# Reshaping a Nanobody Against a PilZ Domain Protein

A histidine, set just after a pair of prolines on a loop, was the landmark of this site on a bacterial PilZ domain-containing protein. Beside the loop lay strands bearing valines, isoleucines and a few polar residues. The binder was a nanobody of 119 residues.

Target sequence: MDKKRIAKRITAGYKAEITYEGITYHGVVENLSETGASITLVIQEKERDFIPGKALKLKFEIQPGETLDLNCTIKWSTKLPPHGLINGIGVVIIDPPWKESSNFL

Starting nanobody: QVQLVESGGGLVQAGGSLRLSCTASGRIFGLAHMAWFRQAPGKEREFLATVMVYAGLTYYMDSVKGRFTISRDKGKNTVYLQMDSLKPEDTAVYYCTAYMLFPTGTDYWGQGTQVTVSS

This is the structural model for those sequences.
């Protein structure tokens, strides 16, 4: 089995905007694949739960002058102990399709 | 073994400045986000600031924004907290933390360094 076909996630460090239920957050895309992403973000003033199944918009510059603006569904979320203001979120990318090709990376 | 060692605490007069340092052992520094917390006697730990790995993204709580600056030096595996315009209310034990989303939201803590701001 070709390992490359199975593990198509890249380790990323893209500064990102995350929009969830009308509120925009700032964070980092930690890992990225054609179908999903994991994100770390800070919630500054309000406790907010990122509920699996809900929609989330993910926007970041993948290279200079090229922005991905992705509609996503939350797959999982977690609060990083002990402070709870740092949240990890895993998402499935719904649209538009994007590819881990040399055109973007 | 992961270790975080804080230094730079002490006694300072109101209006003064201090720079805290936190040196991380091993390979964690290049893989983890770094943060500062503080805890005053009888109060809960308060998150102050973070600097995220890769993008260098920083966040500050409003209580310290404009007065405190978090930074990192990859060459020394060290994160700093520059604290200016100190107030008696900033008196606390200051903790350095490292946190990672993977594999399971792991976090590490230093032992803390005392900062005392006199009026």
């Amino acid at each position: 089995m070709d390992k490359k076909r199975i593990a198509k996630r890249i380790t990323a460090g893209y500064k990102a905007e995350i929009t969830y239920e009308g509120i925009t957050y700032h964070g980092v895309v930690e890992n990225l694949s054609e179908t999903g992403a994991s994100i770390t973000l800070v919630i500054q003033e309000k406790e907010r739960d990122f509920i699996p199944g809900k929609a989330l918009k993910l926007k970041f510059e993948i290279q200079p002058g090229e922005t991905l603006d992705l509609n996503c569904t939350i797959k999982w979320s977690t609060k990083l102990p002990p402070h709870g203001l740092i949240n990890g979120i895993g998402v499935v990318i719904i649209d538009p399709p994007w590819k881990e090709s040399s055109n973007f990376l | 073994q992961v270790q975080l060692v804080e230094s730079g605490g002490g006694l300072v007069q109101a209006g003064g400045s201090l720079r805290l340092s936190c040196t991380a052992s091993g390979r964690i520094f290049g893989l983890a986000h770094m943060a500062w917390f503080r805890q005053a006697p009888g109060k809960e730990r308060e998150f102050l600031a973070t600097v995220m790995v890769y993008a260098g993204l920083t966040y500050y709580m409003d209580s310290v924004k404009g007065r405190f600056t978090i930074s990192r030096d990859k060459g020394k595996n060290t994160v700093y907290l520059q604290m200016d315009s100190l107030k008696p209310e900033d008196t606390a034990v200051y903790y350095c933390t490292a946190y990672m989303l993977f594999p399971t939201g792991t976090d590490y803590w230093g032992q803390g360094t005392q900062v005392t701001v006199s009026s």

Every structure and binding outcome here was computed, and none was measured. Each design was made from the incumbent, the best design so far, and compared with it. Swaps always refer to the nanobody, and numbering runs sequentially along each chain instead of following an antibody scheme.

## Tyr99Asp

Predicted affinity decreased with Tyr99Asp. In CDR3, Tyr99 had rested against the target's Leu80 and Ile86, whereas the variant could not be placed with confidence. A short, charged side chain was probably a poor partner for those hydrocarbon groups.

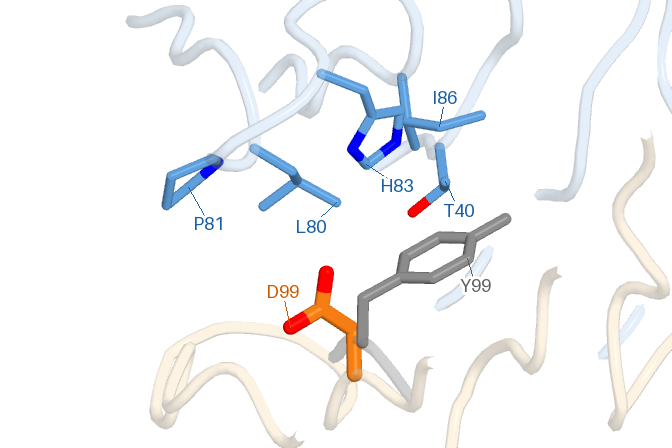
Tyr99Asp near the target's Leu80 and Ile86, with the old side chain gray, the new one orange and target residues blue. In every panel, a dashed line is a polar contact in that particular model; only those that persist from model to model count as bonds in the text.

## Met52Leu

Met52Leu was predicted to be harmless, though no improvement. Met52, in CDR2, had touched the target's Val28 and Thr40. Leucine kept only Val28, while the binder's His33 picked up Thr40, perhaps making up the difference. The incumbent stayed.

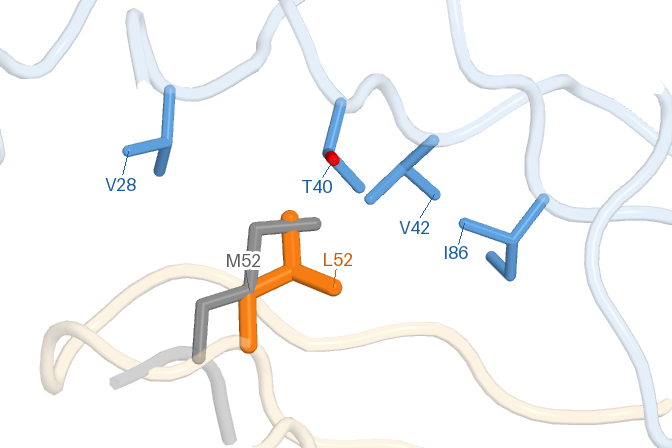
Met52Leu beside the target's Val28, Thr40, Val42 and Ile86.

## Tyr99Ile

Tyr99Ile was expected to give a weaker binder. No reliable pose replaced the one in which tyrosine met the target's Leu80 and Ile86. Isoleucine is hydrophobic, so that property alone seemed insufficient here.

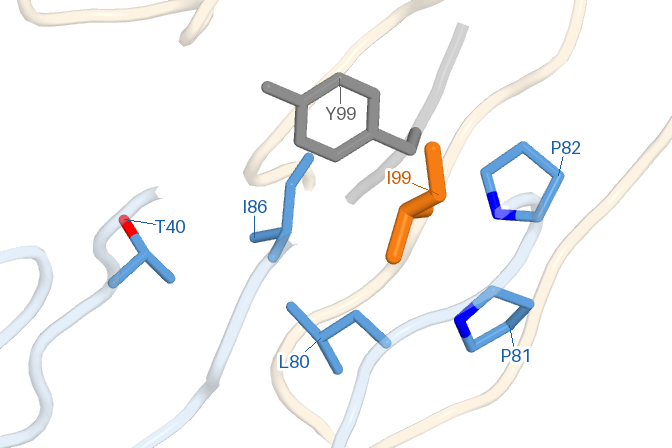
Tyr99Ile with the target's Leu80, Pro81 and Ile86.

## Thr50Asn + Leu57Lys

The CDR2 pair Thr50Asn + Leu57Lys was predicted to be harmful. Thr50 had grazed the target's Val42 and Ile86, and Leu57 had lain against its Lys15, Gly27 and Val28. The new pose was uncertain. Putting a positive charge near the target's Lys15 may have hurt, but neither swap was tested alone.

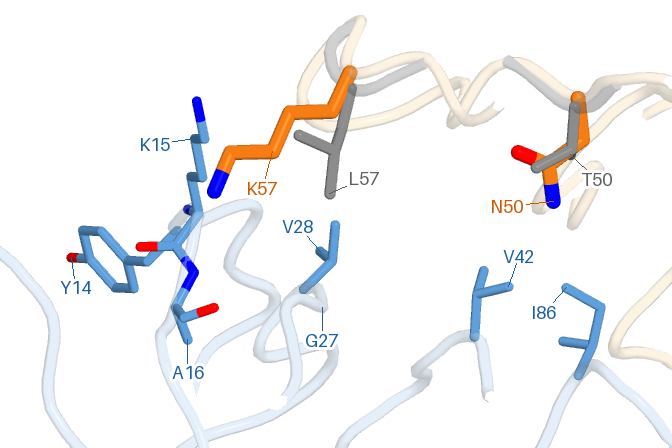
Thr50Asn + Leu57Lys among the target's Lys15, Gly27, Val28, Val42 and Ile86.

## Ala55Gln + Tyr99Met

With Ala55Gln + Tyr99Met, predicted affinity fell. Ala55, in CDR2, had sat against the target's Lys15, and Tyr99 against its Leu80 and Ile86. The model found no convincing arrangement for the variant. Either the longer side chain at 55 or the missing ring at 99 could have been responsible.

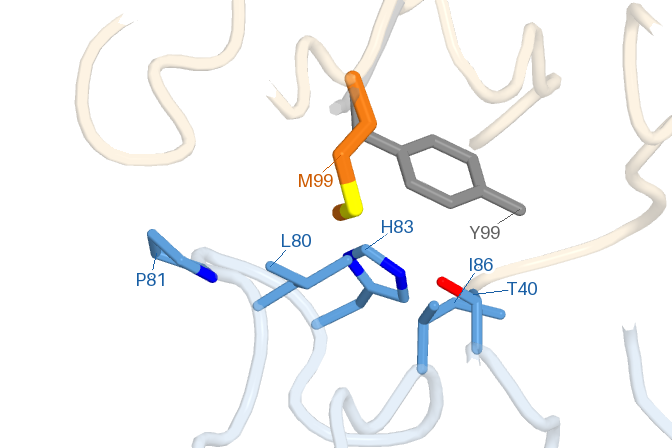
The Tyr99Met swap near the target's Leu80, His83 and Ile86.

## Met52Tyr + Tyr54Val

A weaker binder was expected from Met52Tyr + Tyr54Val. In CDR2, Met52 had met the target's Val28 and Thr40, while Tyr54 had covered its Thr11, Ala12 and Gly13. The variant lacked a dependable pose. A rigid ring may have crowded the space that flexible methionine had occupied, although the two effects could not be separated.

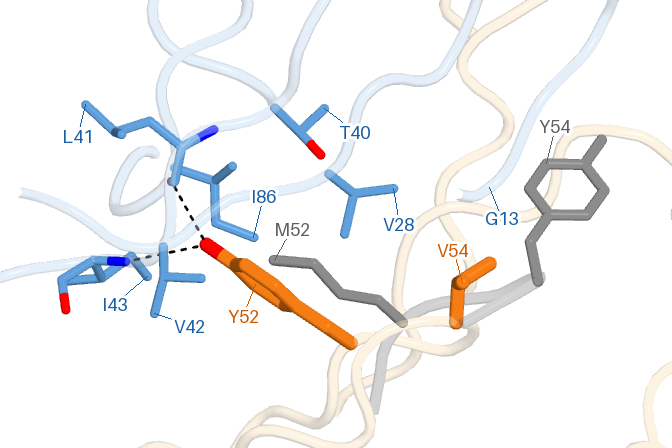
Met52Tyr + Tyr54Val facing the target's Gly13, Val28, Thr40 and Val42.

## Tyr54Ile

Tyr54Ile left predicted affinity about the same. Isoleucine kept the target's Ala12 and Gly13 but let go of Thr11, and the binder's Ala55 gained contact with the target's Gly13 and Val28. The ring at 54 thus appeared dispensable, but the incumbent stayed.

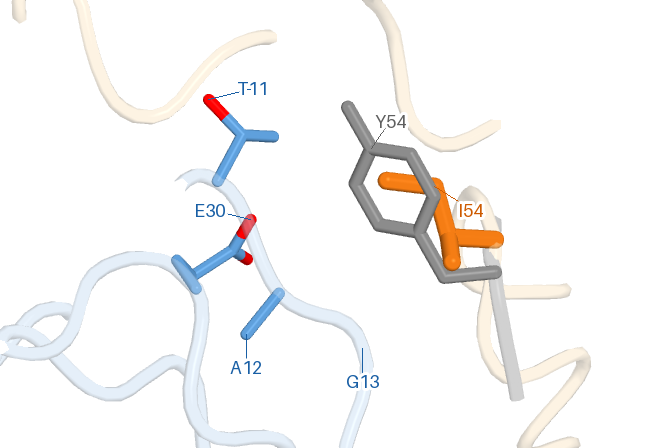
Tyr54Ile next to the target's Thr11, Ala12 and Gly13.

## Gly105Phe + Asp107Gly

Predicted affinity decreased under Gly105Phe + Asp107Gly, both in CDR3. Gly105 had brushed the target's Leu80 and Pro81, and Asp107 had leaned on Pro81. The variant's placement was doubtful. Moving a glycine changes where a backbone can bend, so the pair may have disturbed the loop's shape.

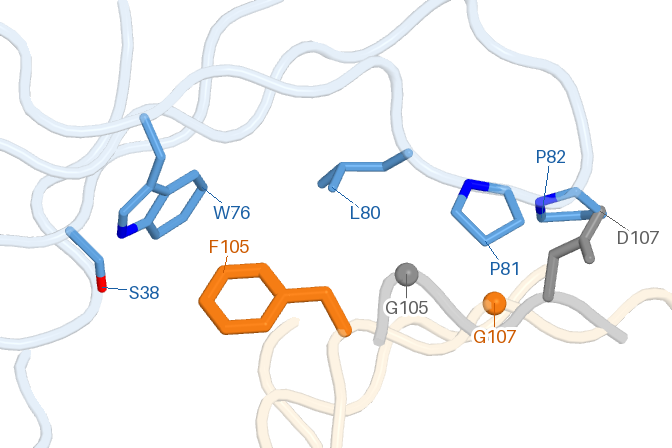
Gly105Phe + Asp107Gly near the target's Leu80, Pro81 and Pro82.

## Thr50Pro + Tyr54Leu

Thr50Pro + Tyr54Leu was predicted to be harmful. Thr50 had lightly touched the target's Val42 and Ile86, and Tyr54 had spanned its Thr11 to Gly13, but no trustworthy pose emerged afterward. Proline, which lacks a backbone amide hydrogen and disrupts strands, was the likelier culprit, since isoleucine had been tolerated at 54.

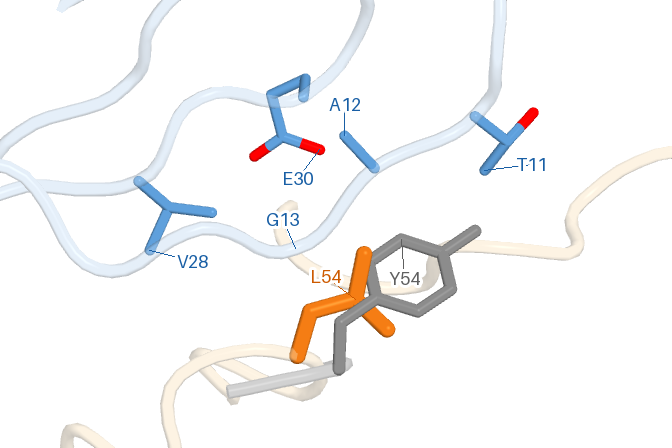
The Tyr54Leu swap beside the target's Thr11, Ala12 and Gly13.

## Tyr99Leu

Tyr99Leu was expected to bind more weakly. Once more, replacing the residue that met the target's Leu80 and Ile86 left the pose unresolved. Aspartate, isoleucine and leucine had each lowered predicted affinity alone, suggesting that tyrosine's reach or flat ring mattered.

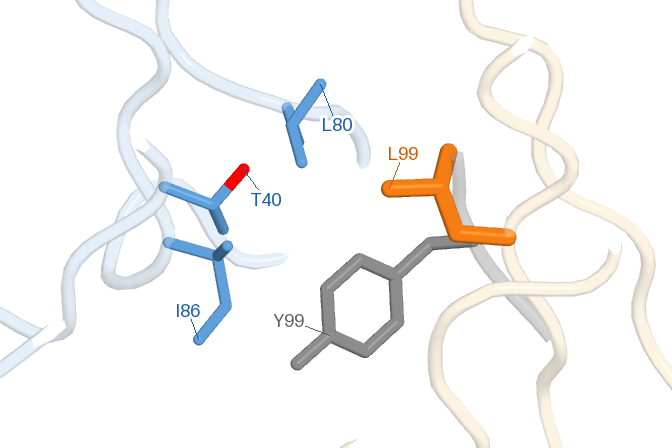
Tyr99Leu with the target's Thr40, Leu80 and Ile86.

## Phe29Leu

Predicted affinity increased with Phe29Leu, which became the incumbent. Phe29, in CDR1, had made no consistent contact, whereas leucine reached the target's Thr11, and the pose shifted.

The binder's His33 gave up a hydrogen bond to the target's Glu30. It instead met the target's Leu80 and formed hydrogen bonds to His83 and the backbone of Pro81. Meanwhile the binder's Tyr99 and Leu101 lost the target's Ile86 and Trp76, respectively. The benefit may have come as much from this reseating as from leucine's own contact.

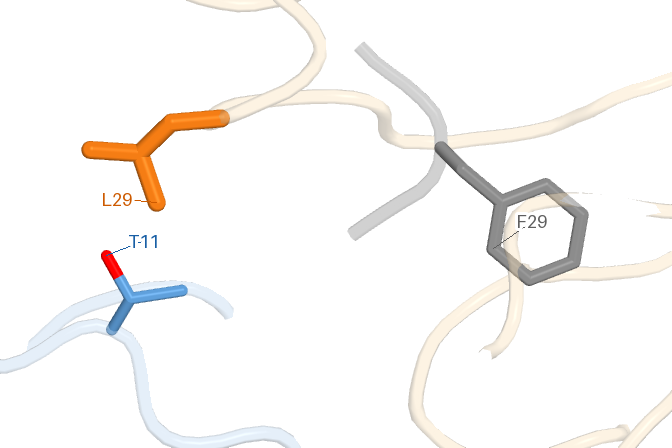
Phe29Leu and the target's Thr11, with the old binder laid onto the new pose.

## Tyr54Ala

Tyr54Ala was predicted to be helpful and was carried forward. In the shifted pose, tyrosine had touched the target's Thr11 and Gly13, and alanine kept only Gly13. The binder's Met52 gained the target's Gly27, while its Tyr59 lost the target's Gln44. These contacts did not clearly explain the gain, though a small side chain may have let CDR2 settle more comfortably.

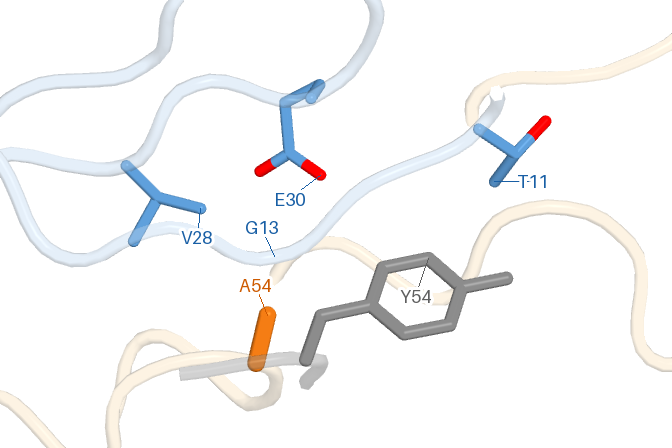
Tyr54Ala near the target's Thr11, Gly13 and Val28.

## His33Leu

His33Leu caused a large decrease in predicted affinity. This CDR1 histidine had nestled against the target's Leu80, His83 and Ile86, with hydrogen bonds to His83 and the Pro81 backbone. The variant had no credible pose. Leucine's side chain cannot form hydrogen bonds, so the swap probably removed a polar anchor.

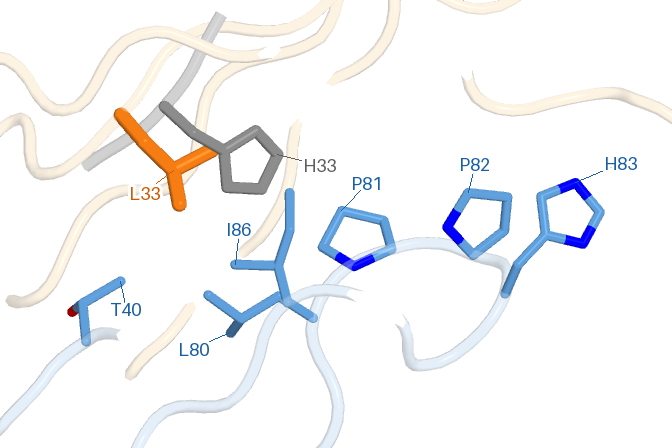
His33Leu beside the target's Leu80, Pro81, His83 and Ile86.

## Ala55Leu

A much weaker binder was expected from Ala55Leu. Alanine had fitted against the target's Lys15, but with leucine the model could not settle on a placement. Together with the earlier design containing glutamine at 55, this suggested little room for a larger side chain.

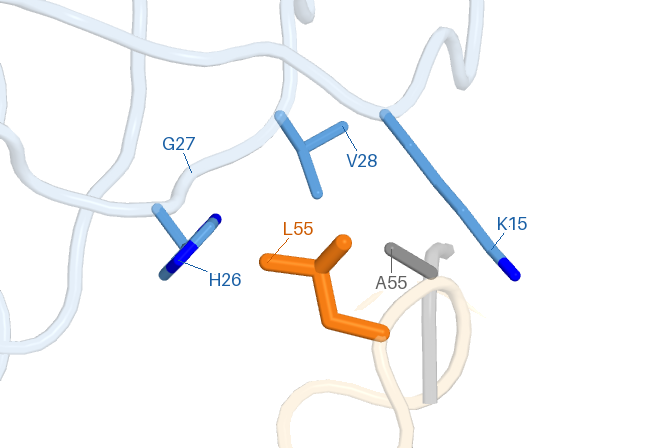
Ala55Leu facing the target's Lys15, His26, Gly27 and Val28.

## Phe102Asp + Thr104Gly

Phe102Asp + Thr104Gly was predicted to be very harmful. In CDR3, Phe102 had skimmed the target's Asn31, and aspartate instead skimmed its Trp76 and Thr78. Position 104 made no lasting contact either way.

The pose shifted, and the binder's Phe47, Leu57 and Leu101 gained the target's Pro82, Val28 and Ser38, respectively. However, the binder's His33 and Phe37 both lost the target's His83, hydrogen bond included, which probably outweighed those gains.

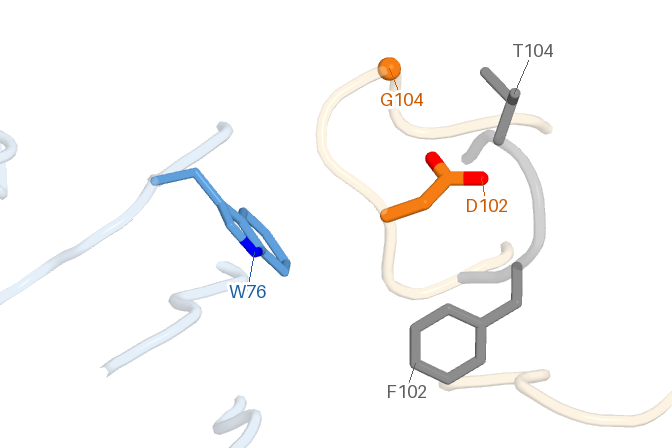
Phe102Asp + Thr104Gly and the target's Trp76, with the old binder laid onto the new pose.

## Met52Ile + Asp107Tyr

Met52Ile + Asp107Tyr was expected to be a stronger binder and became the incumbent. Isoleucine dropped the target's Gly27 but kept methionine's contacts with Val28, Thr40, Leu41, Val42 and Ile86. Tyr107 extended aspartate's contact with the target's Pro81 to Pro82. The binder's Thr50 and Ala54 also gained the target's Ile86 and Val28, respectively.

Branched hydrocarbons suit such a nonpolar patch, and aromatic rings stack well on prolines. Either swap, or both, could have supplied the benefit.

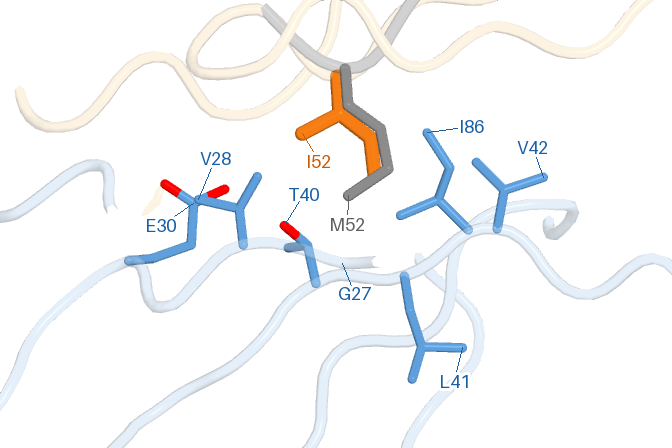
The Met52Ile swap among the target's Val28, Thr40, Leu41, Val42 and Ile86.

## Leu57Glu + Pro103Asp

Predicted affinity dropped sharply with Leu57Glu + Pro103Asp. Leu57 had lain on the target's His26 and Gly27, and glutamate kept only His26. Position 103, in CDR3, stayed out of regular contact. The binder's Ala54 lost the target's Gly13, while its Phe102 gained the target's Glu30. Such modest changes hardly explained so large a fall; the added charges or the loss of proline's stiffness may have contributed.

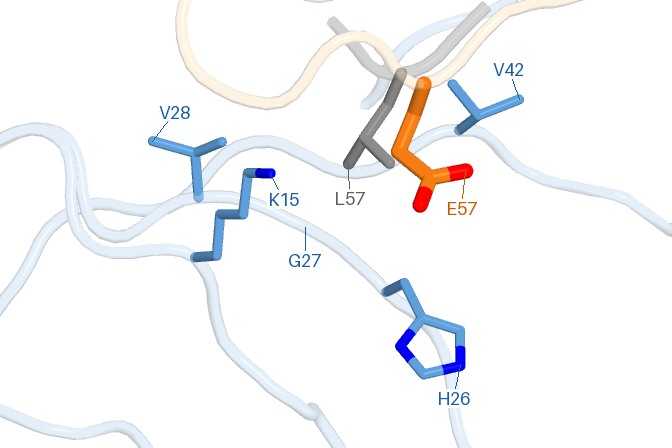
The Leu57Glu swap near the target's Lys15, His26 and Gly27.

## What the target wanted

The best design carried Phe29Leu + Met52Ile + Tyr54Ala + Asp107Tyr. It was predicted to be a far stronger binder than the start, with moderate confidence in the modelled interface.

Final nanobody: QVQLVESGGGLVQAGGSLRLSCTASGRILGLAHMAWFRQAPGKEREFLATVIVAAGLTYYMDSVKGRFTISRDKGKNTVYLQMDSLKPEDTAVYYCTAYMLFPTGTYYWGQGTQVTVSS

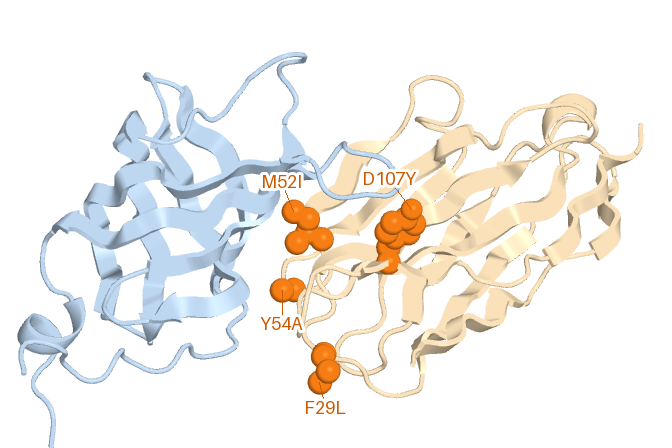
The final complex, with the target pale blue, the binder pale orange and the side chains that differ from the start as orange spheres.

On the target's loop from Leu80 to His83, the predictions favored a hydrogen-bonding histidine at binder position 33, surrounded by aromatic side chains. The binder's Tyr99 covered the target's Leu80 and Pro81, and its Tyr107 met both prolines. Framework residues Phe37, Phe47 and Trp109 added packing around the target's Pro82, His83 and Leu85, while the binder's Thr50 formed another hydrogen bond to His83.

Along the target's strands, the predictions favored a nonpolar side chain such as isoleucine at binder position 52, facing the target's Val28, Val42 and Ile86. They also favored small residues at binder positions 54 and 55, near the target's Gly13 and Lys15, and leucine over phenylalanine at binder position 29.

They argued against replacing the binder's His33 or Tyr99 and against enlarging Ala55. Less certainly, because the swaps came in pairs, they disfavored asparagine or proline at binder position 50, a ring at 52, charge at 57, and rearranging the glycines or adding aspartates between 102 and 107 in CDR3.